# Designing a minibinder for the MgtE intracellular domain

Our target was the magnesium transporter MgtE intracellular domain-containing protein from Bacteroidota.

Target sequence: MNSITDLQALEKMSMDDLIAHINHLIAHDFSKLVYLLYAVDVPEKKLKQLLAENPGENAGKIIAQLMLERQEQKRKSREQFRQDPADIPEEDRW

Starting binder sequence: SDNEIKELIKFAKDDRELAQEFIDIFYKLDVENPKDREILVKIALLFADHMKSRKLKYALIIFADALKNNLISSSEAKDYIKQLEEMVEELN

Predicted starting complex, target first:
Amino acid sequence: MNSITDLQALEKMSMDDLIAHINHLIAHDFSKLVYLLYAVDVPEKKLKQLLAENPGENAGKIIAQLMLERQEQKRKSREQFRQDPADIPEEDRW
Amino acid sequence: SDNEIKELIKFAKDDRELAQEFIDIFYKLDVENPKDREILVKIALLFADHMKSRKLKYALIIFADALKNNLISSSEAKDYIKQLEEMVEELN
Repeated sequence: MNSITDLQALEKMSMDDLIAHINHLIAHDFSKLVYLLYAVDVPEKKLKQLLAENPGENAGKIIAQLMLERQEQKRKSREQFRQDPADIPEEDRW
Repeated sequence: SDNEIKELIKFAKDDRELAQEFIDIFYKLDVENPKDREILVKIALLFADHMKSRKLKYALIIFADALKNNLISSSEAKDYIKQLEEMVEELN
């Protein structure tokens, strides 16, 4: 599977479904989880810190939140480049 | 011992050697033993701090958390290590 298709599938999942999917990967397909973290570009230091600071909390929840946060950051960055420097309606300005 | 582990990390030339050292430590310890699991958790996180490969960092961080919180069985832990071995071989 290529990274773009995988990332789009993740964005369509509900939070509960994403958490369950990640928890499944932790137990049954570790290398797929590593691939997804890499593709999403999750900050390793933040992942380590949040897992350590929240012992006993659902790891799938922590990871899902980091993935969605990173995807949102990427989305906002793309919008800034399109709209810099003017505040323009996106539709016809390009 | 902490000092011995830090020296192994200091003298490792690259991520391949670091990962192989971790794999060797895993097989010398007993993942079914709770004290050995605590040691493996600490060592995995220490090695992750010294890896350059982002994939190897993710692998060790997740492995440590899964062991610490009993998210995986001993059989699944051994499968994790086999997958880590494959990642190391791909670095060639």

Every structure and every effect on binding described here was computed, and none was measured.

## Helix 4 and the middle of the interface

We began with I62L. The binder's Ile62, on helix 4, lay against the target's Phe30, Leu37, Leu47 and Ile63. Against the current lead, still the starting design, I62L was predicted to tie on binding, so it was not kept. Leucine held on to Phe30 and Leu37 and exchanged the other contacts for the target's Leu33. This hydrophobic patch apparently accepted either shape of side chain.

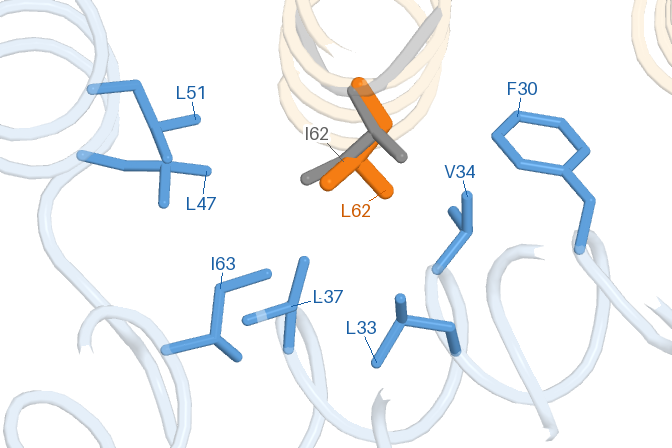
I62L, with the old side chain in gray, the new one in orange and target residues, including Phe30, Leu33, Leu37 and Leu47, in blue. Throughout, dashed lines are the polar contacts of just the one model drawn; the text goes by what most predictions agree on, which may be fewer bonds.

Next came A59G, on the same helix, where the alanine's methyl group rested on the target's Phe30. This edit was expected to leave the complex essentially unchanged, and alanine stayed. Glycine only grazed the target's Phe30 and Val34, which suggested that the methyl contact contributed little.

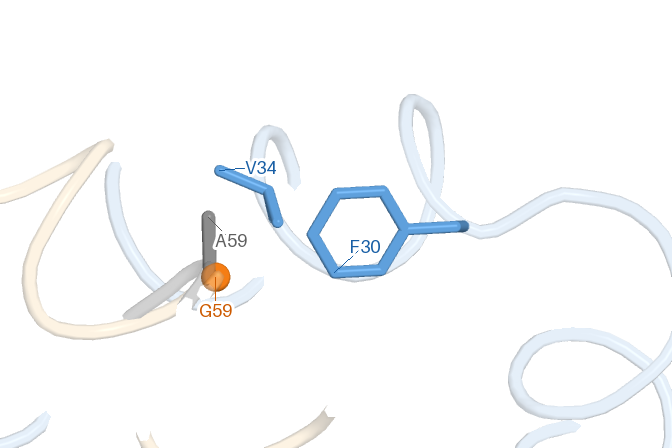
A59G beside the target's Phe30 and Val34.

R54Q removed a positive charge from helix 4. Arg54 leaned on the target's Tyr38, formed salt bridges with Asp41 and Glu44, and hydrogen-bonded to the backbone of Val42. The variant was modelled to be about as good a binder as the current lead and was set aside. Glutamine still met Tyr38 and made hydrogen bonds to both acidic residues. The salt bridges seemed dispensable, perhaps because water competes well for such charged groups.

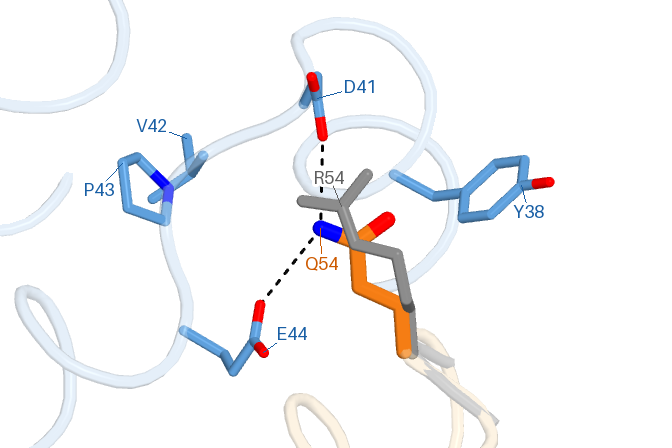
R54Q with the target's Tyr38, Asp41, Val42 and Glu44.

Then came Y58R. The binder's Tyr58 nestled among the target's Val34, Leu37, Tyr38, Val42, Glu44 and Leu47, with hydrogen bonds to the backbone of Leu37 and Val42. The predicted outcome was a large loss of binding, and we kept tyrosine. The variant could not be placed reliably on the target, so we had no new contacts to read. Tyrosine offers a broad ring for nonpolar surfaces and a hydroxyl for backbone groups, and a flexible, charged arginine probably could not serve both purposes.

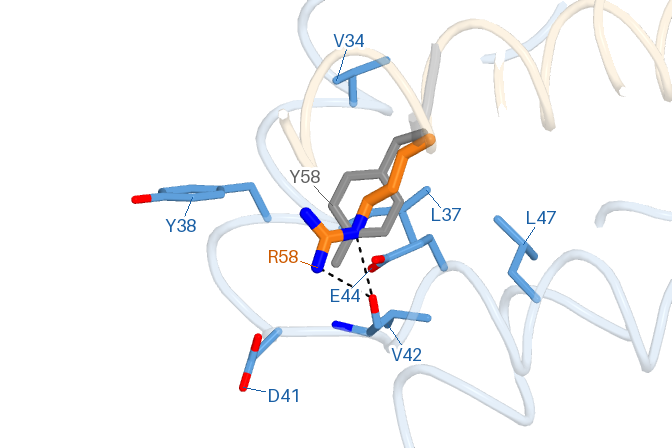
Y58R with the target's Val34, Leu37, Tyr38, Val42, Glu44 and Leu47.

## Helices 4 and 5

L84F took us to helix 5, where Leu84 had no lasting contact with the target. Built from the current lead, this variant was predicted to be the stronger binder, and it became the new lead. Phenylalanine made no steady contact either. Elsewhere, the binder's Tyr58 lost touch with the target's Val34, and the binder's Ile72 with the target's Ile26. The contacts did not explain the gain, though the larger ring may have altered how the binder's own helices fitted together.

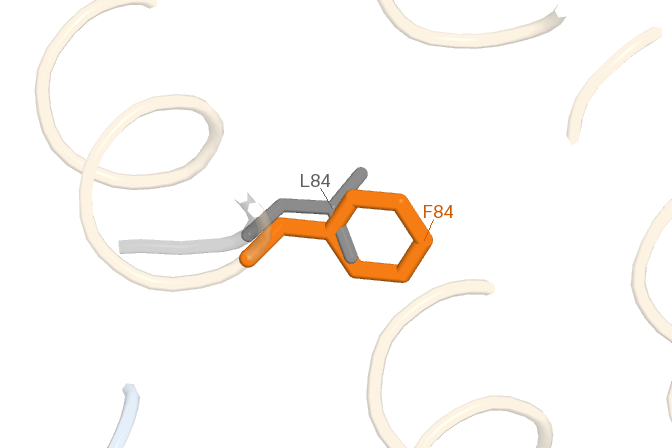
L84F, with no target residue near enough to be drawn.

Back on helix 4, I61V trimmed a side chain that touched the target's Glu44, Leu47 and Lys48. It yielded a binder predicted to grip less firmly than the current lead, so isoleucine stayed. Valine retained Leu47 and Lys48 but no longer reached Glu44. Being one carbon shorter, it probably left this part of the interface less snugly filled.

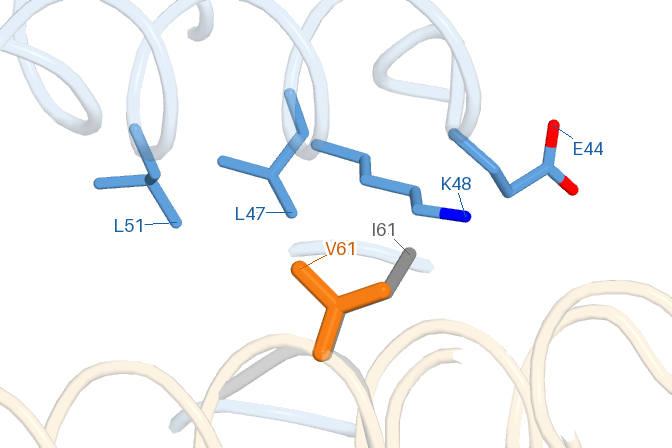
I61V with the target's Glu44, Leu47, Lys48 and Leu51.

With Y80N we returned to helix 5. In the current lead, Tyr80 lay against the target's Phe30 and hydrogen-bonded to the backbone of Ile26. Against that lead, Y80N likely won on predicted binding, and it was carried forward with L84F. Asparagine preserved both interactions with much less bulk. The binder's Ile62 gained contact with the target's Leu47 and Ile63, while the binder's Ile72 replaced its neighbor Leu71 against the target's Ile26. The smaller residue may have let the surrounding surfaces settle together.

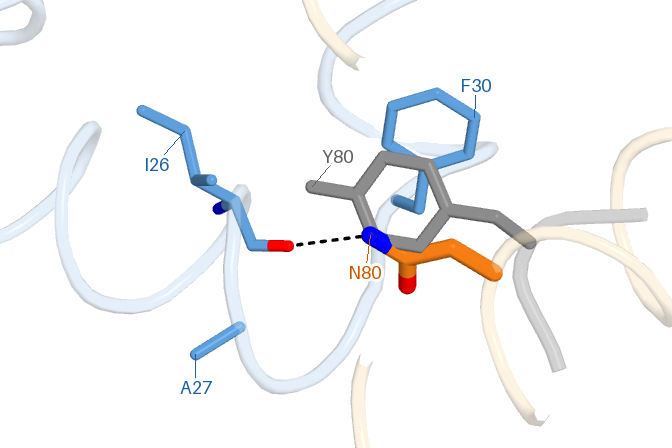
Y80N with the target's Ile26, Ala27 and Phe30.

## Helix 2 and the loop before helix 4

Q20E put a negative charge on helix 2, where Gln20 made no regular contact with the target. The edit was expected to leave the strength of the complex about the same, and it was not adopted. Glutamate also stayed clear of the target, so the charge presumably had no partner to attract or repel.

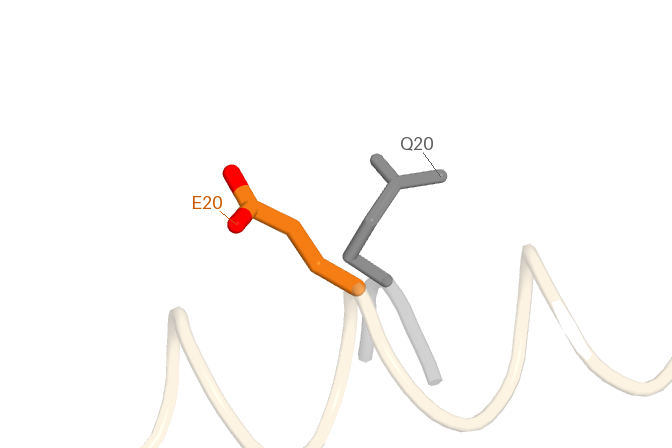
Q20E, with no target residue within drawing range.

K52E reversed a charge in the loop before helix 4, where Lys52 likewise had no steady partner on the target. This variant was computed to bind about as well as the current lead, which we retained. Glutamate found no partner either, and the sign of the charge here seemed to matter little.

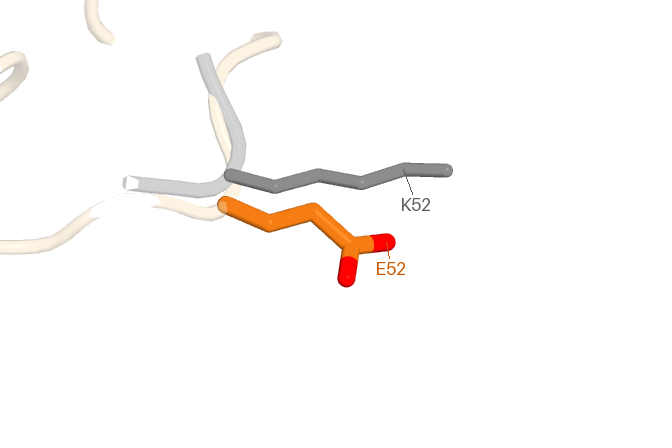
K52E, with no target residue close enough to show.

## The rim, from target Ile26 to target Lys48

A66R placed a long, charged side chain on helix 4, where Ala66 just brushed the target's Ile26. The computed outcome was a large loss of binding, and the edit was dropped. Arginine did lie against Ile26 and hydrogen-bond to its backbone. But the binder's Ile72 lost the target's Ile26 and Ala27, and the binder's Ile62 lost the target's Ile63. The added bulk probably crowded out nonpolar contacts worth more than the new hydrogen bond.

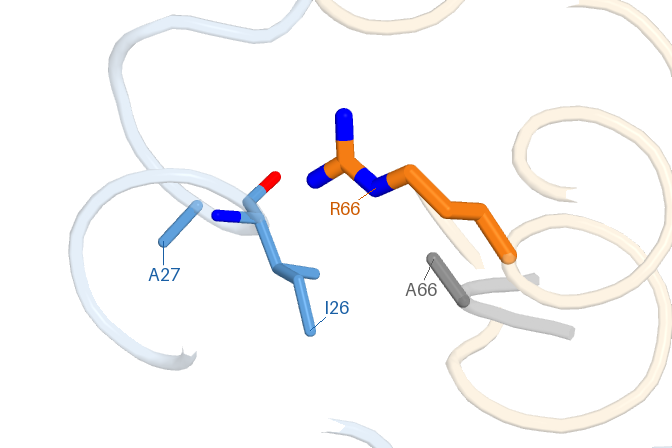
A66R beside the target's Ile26 and Ala27.

R54V revisited the binder's Arg54, with its salt bridges to the target's Asp41 and Glu44, its hydrogen bond to the Val42 backbone and its contact with Tyr38. Built from the current lead, the variant was predicted to be neither stronger nor weaker, so arginine remained. Valine lost all the polar interactions and only skimmed Tyr38. Taken with R54Q, this suggested that an impressive-looking polar network added little net binding in the model.

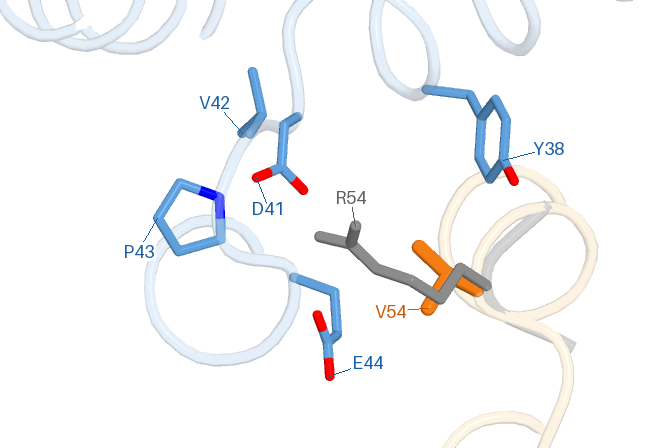
R54V with the target's Tyr38, Asp41, Val42 and Glu44.

On helix 3, L45D replaced a leucine that rested against the target's Lys48. It yielded a binder modelled to grip more firmly than the current lead, and it joined L84F and Y80N. Aspartate formed a salt bridge with Lys48, along with a hydrogen bond involving the backbone. An acidic residue plausibly suited this lysine better than a greasy one, particularly alongside the binder's Asp49, which also paired with it.

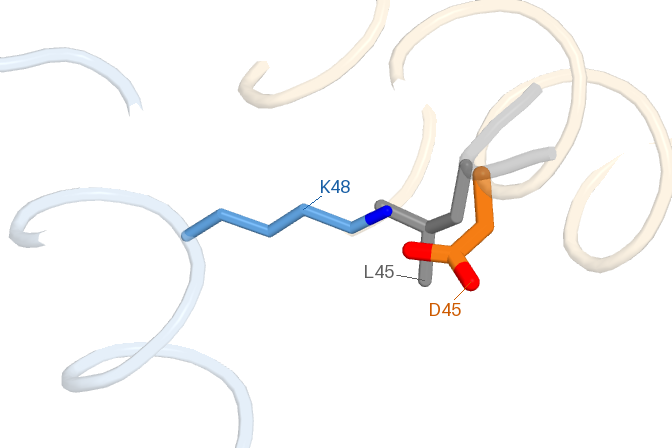
L45D beside the target's Lys48.

## Helix 5 and the side of helix 4

N80Y restored tyrosine in a binder that now carried Asp45. Asn80 touched the target's Phe30 and hydrogen-bonded to the Ile26 backbone. Against the current lead, N80Y likely lost on predicted binding, so asparagine stayed. Tyrosine kept both interactions and added side-chain contact with Ile26, and the binder's Tyr58 regained the target's Val34. However, the binder's Ile62 lost the target's Leu47 and Ile63, and the binder's Ile72 lost the target's Ala27. Both directions of this swap favored asparagine, perhaps because the ring disturbed the wider fit. The Ile62 contacts were unlikely to be the whole reason, since I62L had shed them at no evident cost.

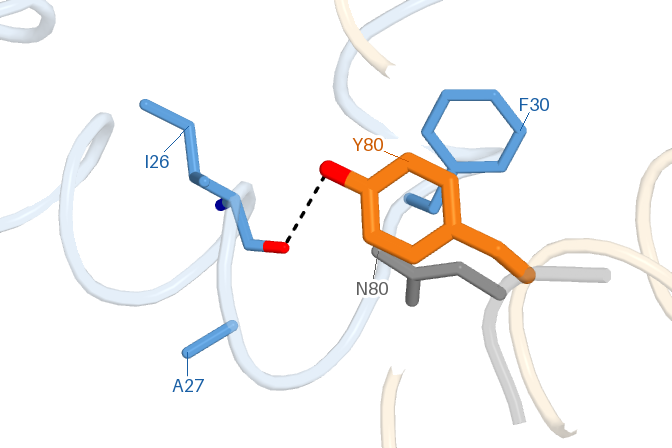
N80Y with the target's Ile26, Ala27 and Phe30.

Further along helix 5, M87L changed a methionine that spanned the target's Phe30, Ser31 and Val34. The edit was expected to leave the complex about as stable, and we kept methionine. Leucine touched the target's Val34 and Tyr35 instead. The binder's Lys55 and Glu90 also engaged Tyr35, the latter through a hydrogen bond, and the binder's Ile62 reached the target's Leu33. The gains and losses apparently balanced.

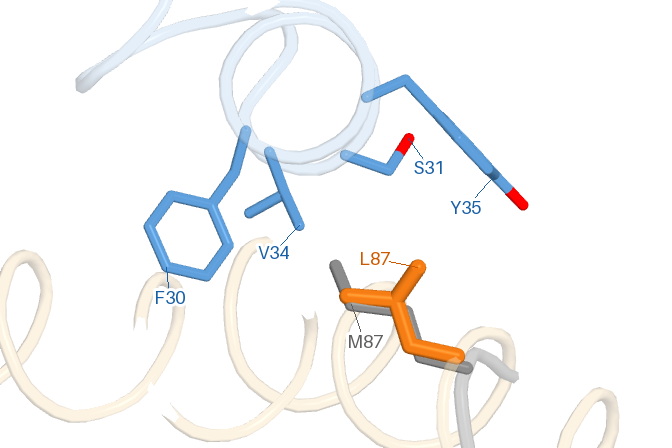
M87L with the target's Phe30, Ser31, Val34 and Tyr35.

K57I altered a helix 4 lysine that lay against the target's Glu44 without forming a salt bridge. The variant was predicted to be as good a binder as the current lead and was not carried forward. Isoleucine touched Glu44 too, suggesting that the charge was unnecessary. The binder's Asp45 still touched the target's Lys48 but lost its salt bridge, so that bridge alone may not have explained the benefit of L45D.

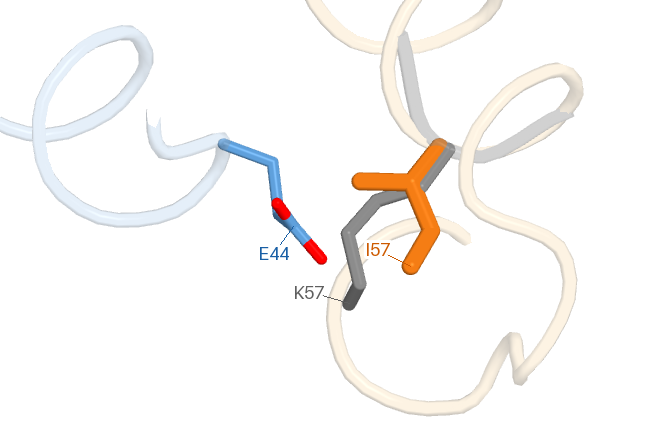
K57I beside the target's Glu44.

Q83S shortened a helix 5 glutamine that contacted the target's Phe30 and Ser31, hydrogen-bonding to the backbone of both and to the serine side chain. The predicted outcome was no real change in binding, and glutamine stayed. Serine kept only the contact with Phe30, while the binder's Ile62 picked up the target's Ile26. Those hydrogen bonds seemed either modest in value or easily compensated.

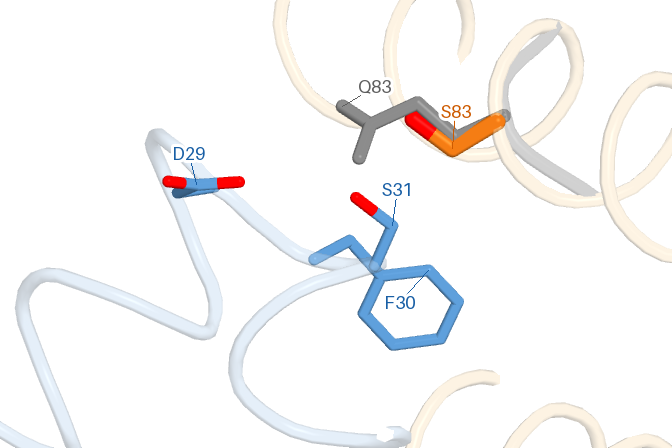
Q83S with the target's Asp29, Phe30 and Ser31.

## What this target wants from a binder

The best design overall carried L45D+Y80N+L84F. It was predicted to bind far better than the starting design, and its interface was modelled with confidence.

Final binder sequence: SDNEIKELIKFAKDDRELAQEFIDIFYKLDVENPKDREILVKIADLFADHMKSRKLKYALIIFADALKNNLISSSEAKDNIKQFEEMVEELN

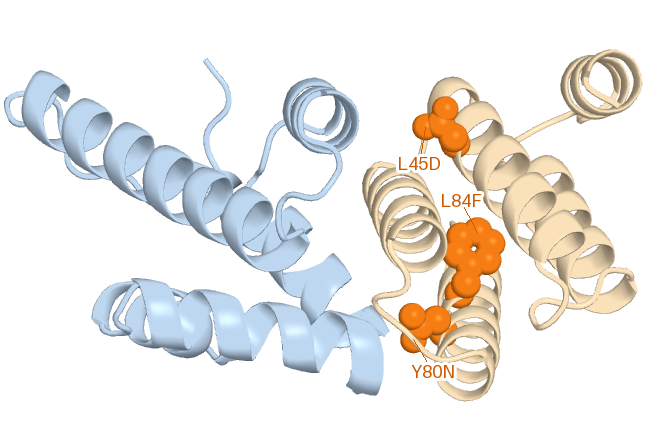
The final complex, with the target in pale blue, the binder in pale orange and the side chains changed by L45D+Y80N+L84F as orange spheres.

The predictions favored an interface anchored on the binder's helix 4. They preferred tyrosine at 58, combining nonpolar contact with hydrogen bonds to the target's Leu37 and Val42 backbone, and isoleucine at 61, against the target's Leu47 and Lys48. Either isoleucine or leucine served at 62, facing the hydrophobic patch around the target's Phe30 and Leu37.

Near the target's Ile26, the predictions favored compact binder residues, with alanine at 66 and asparagine at 80. Opposite the target's Lys48, they favored aspartate at 45. They also preferred phenylalanine at 84, although it made no steady contact with the target.

Binder positions 20, 52, 54, 57, 59, 83 and 87 tolerated the edits tried, even where salt bridges or hydrogen bonds disappeared. What the predictions argued against was arginine in place of Tyr58, a shorter side chain at 61, and extra bulk at 66 or 80, even when that bulk made new contacts of its own.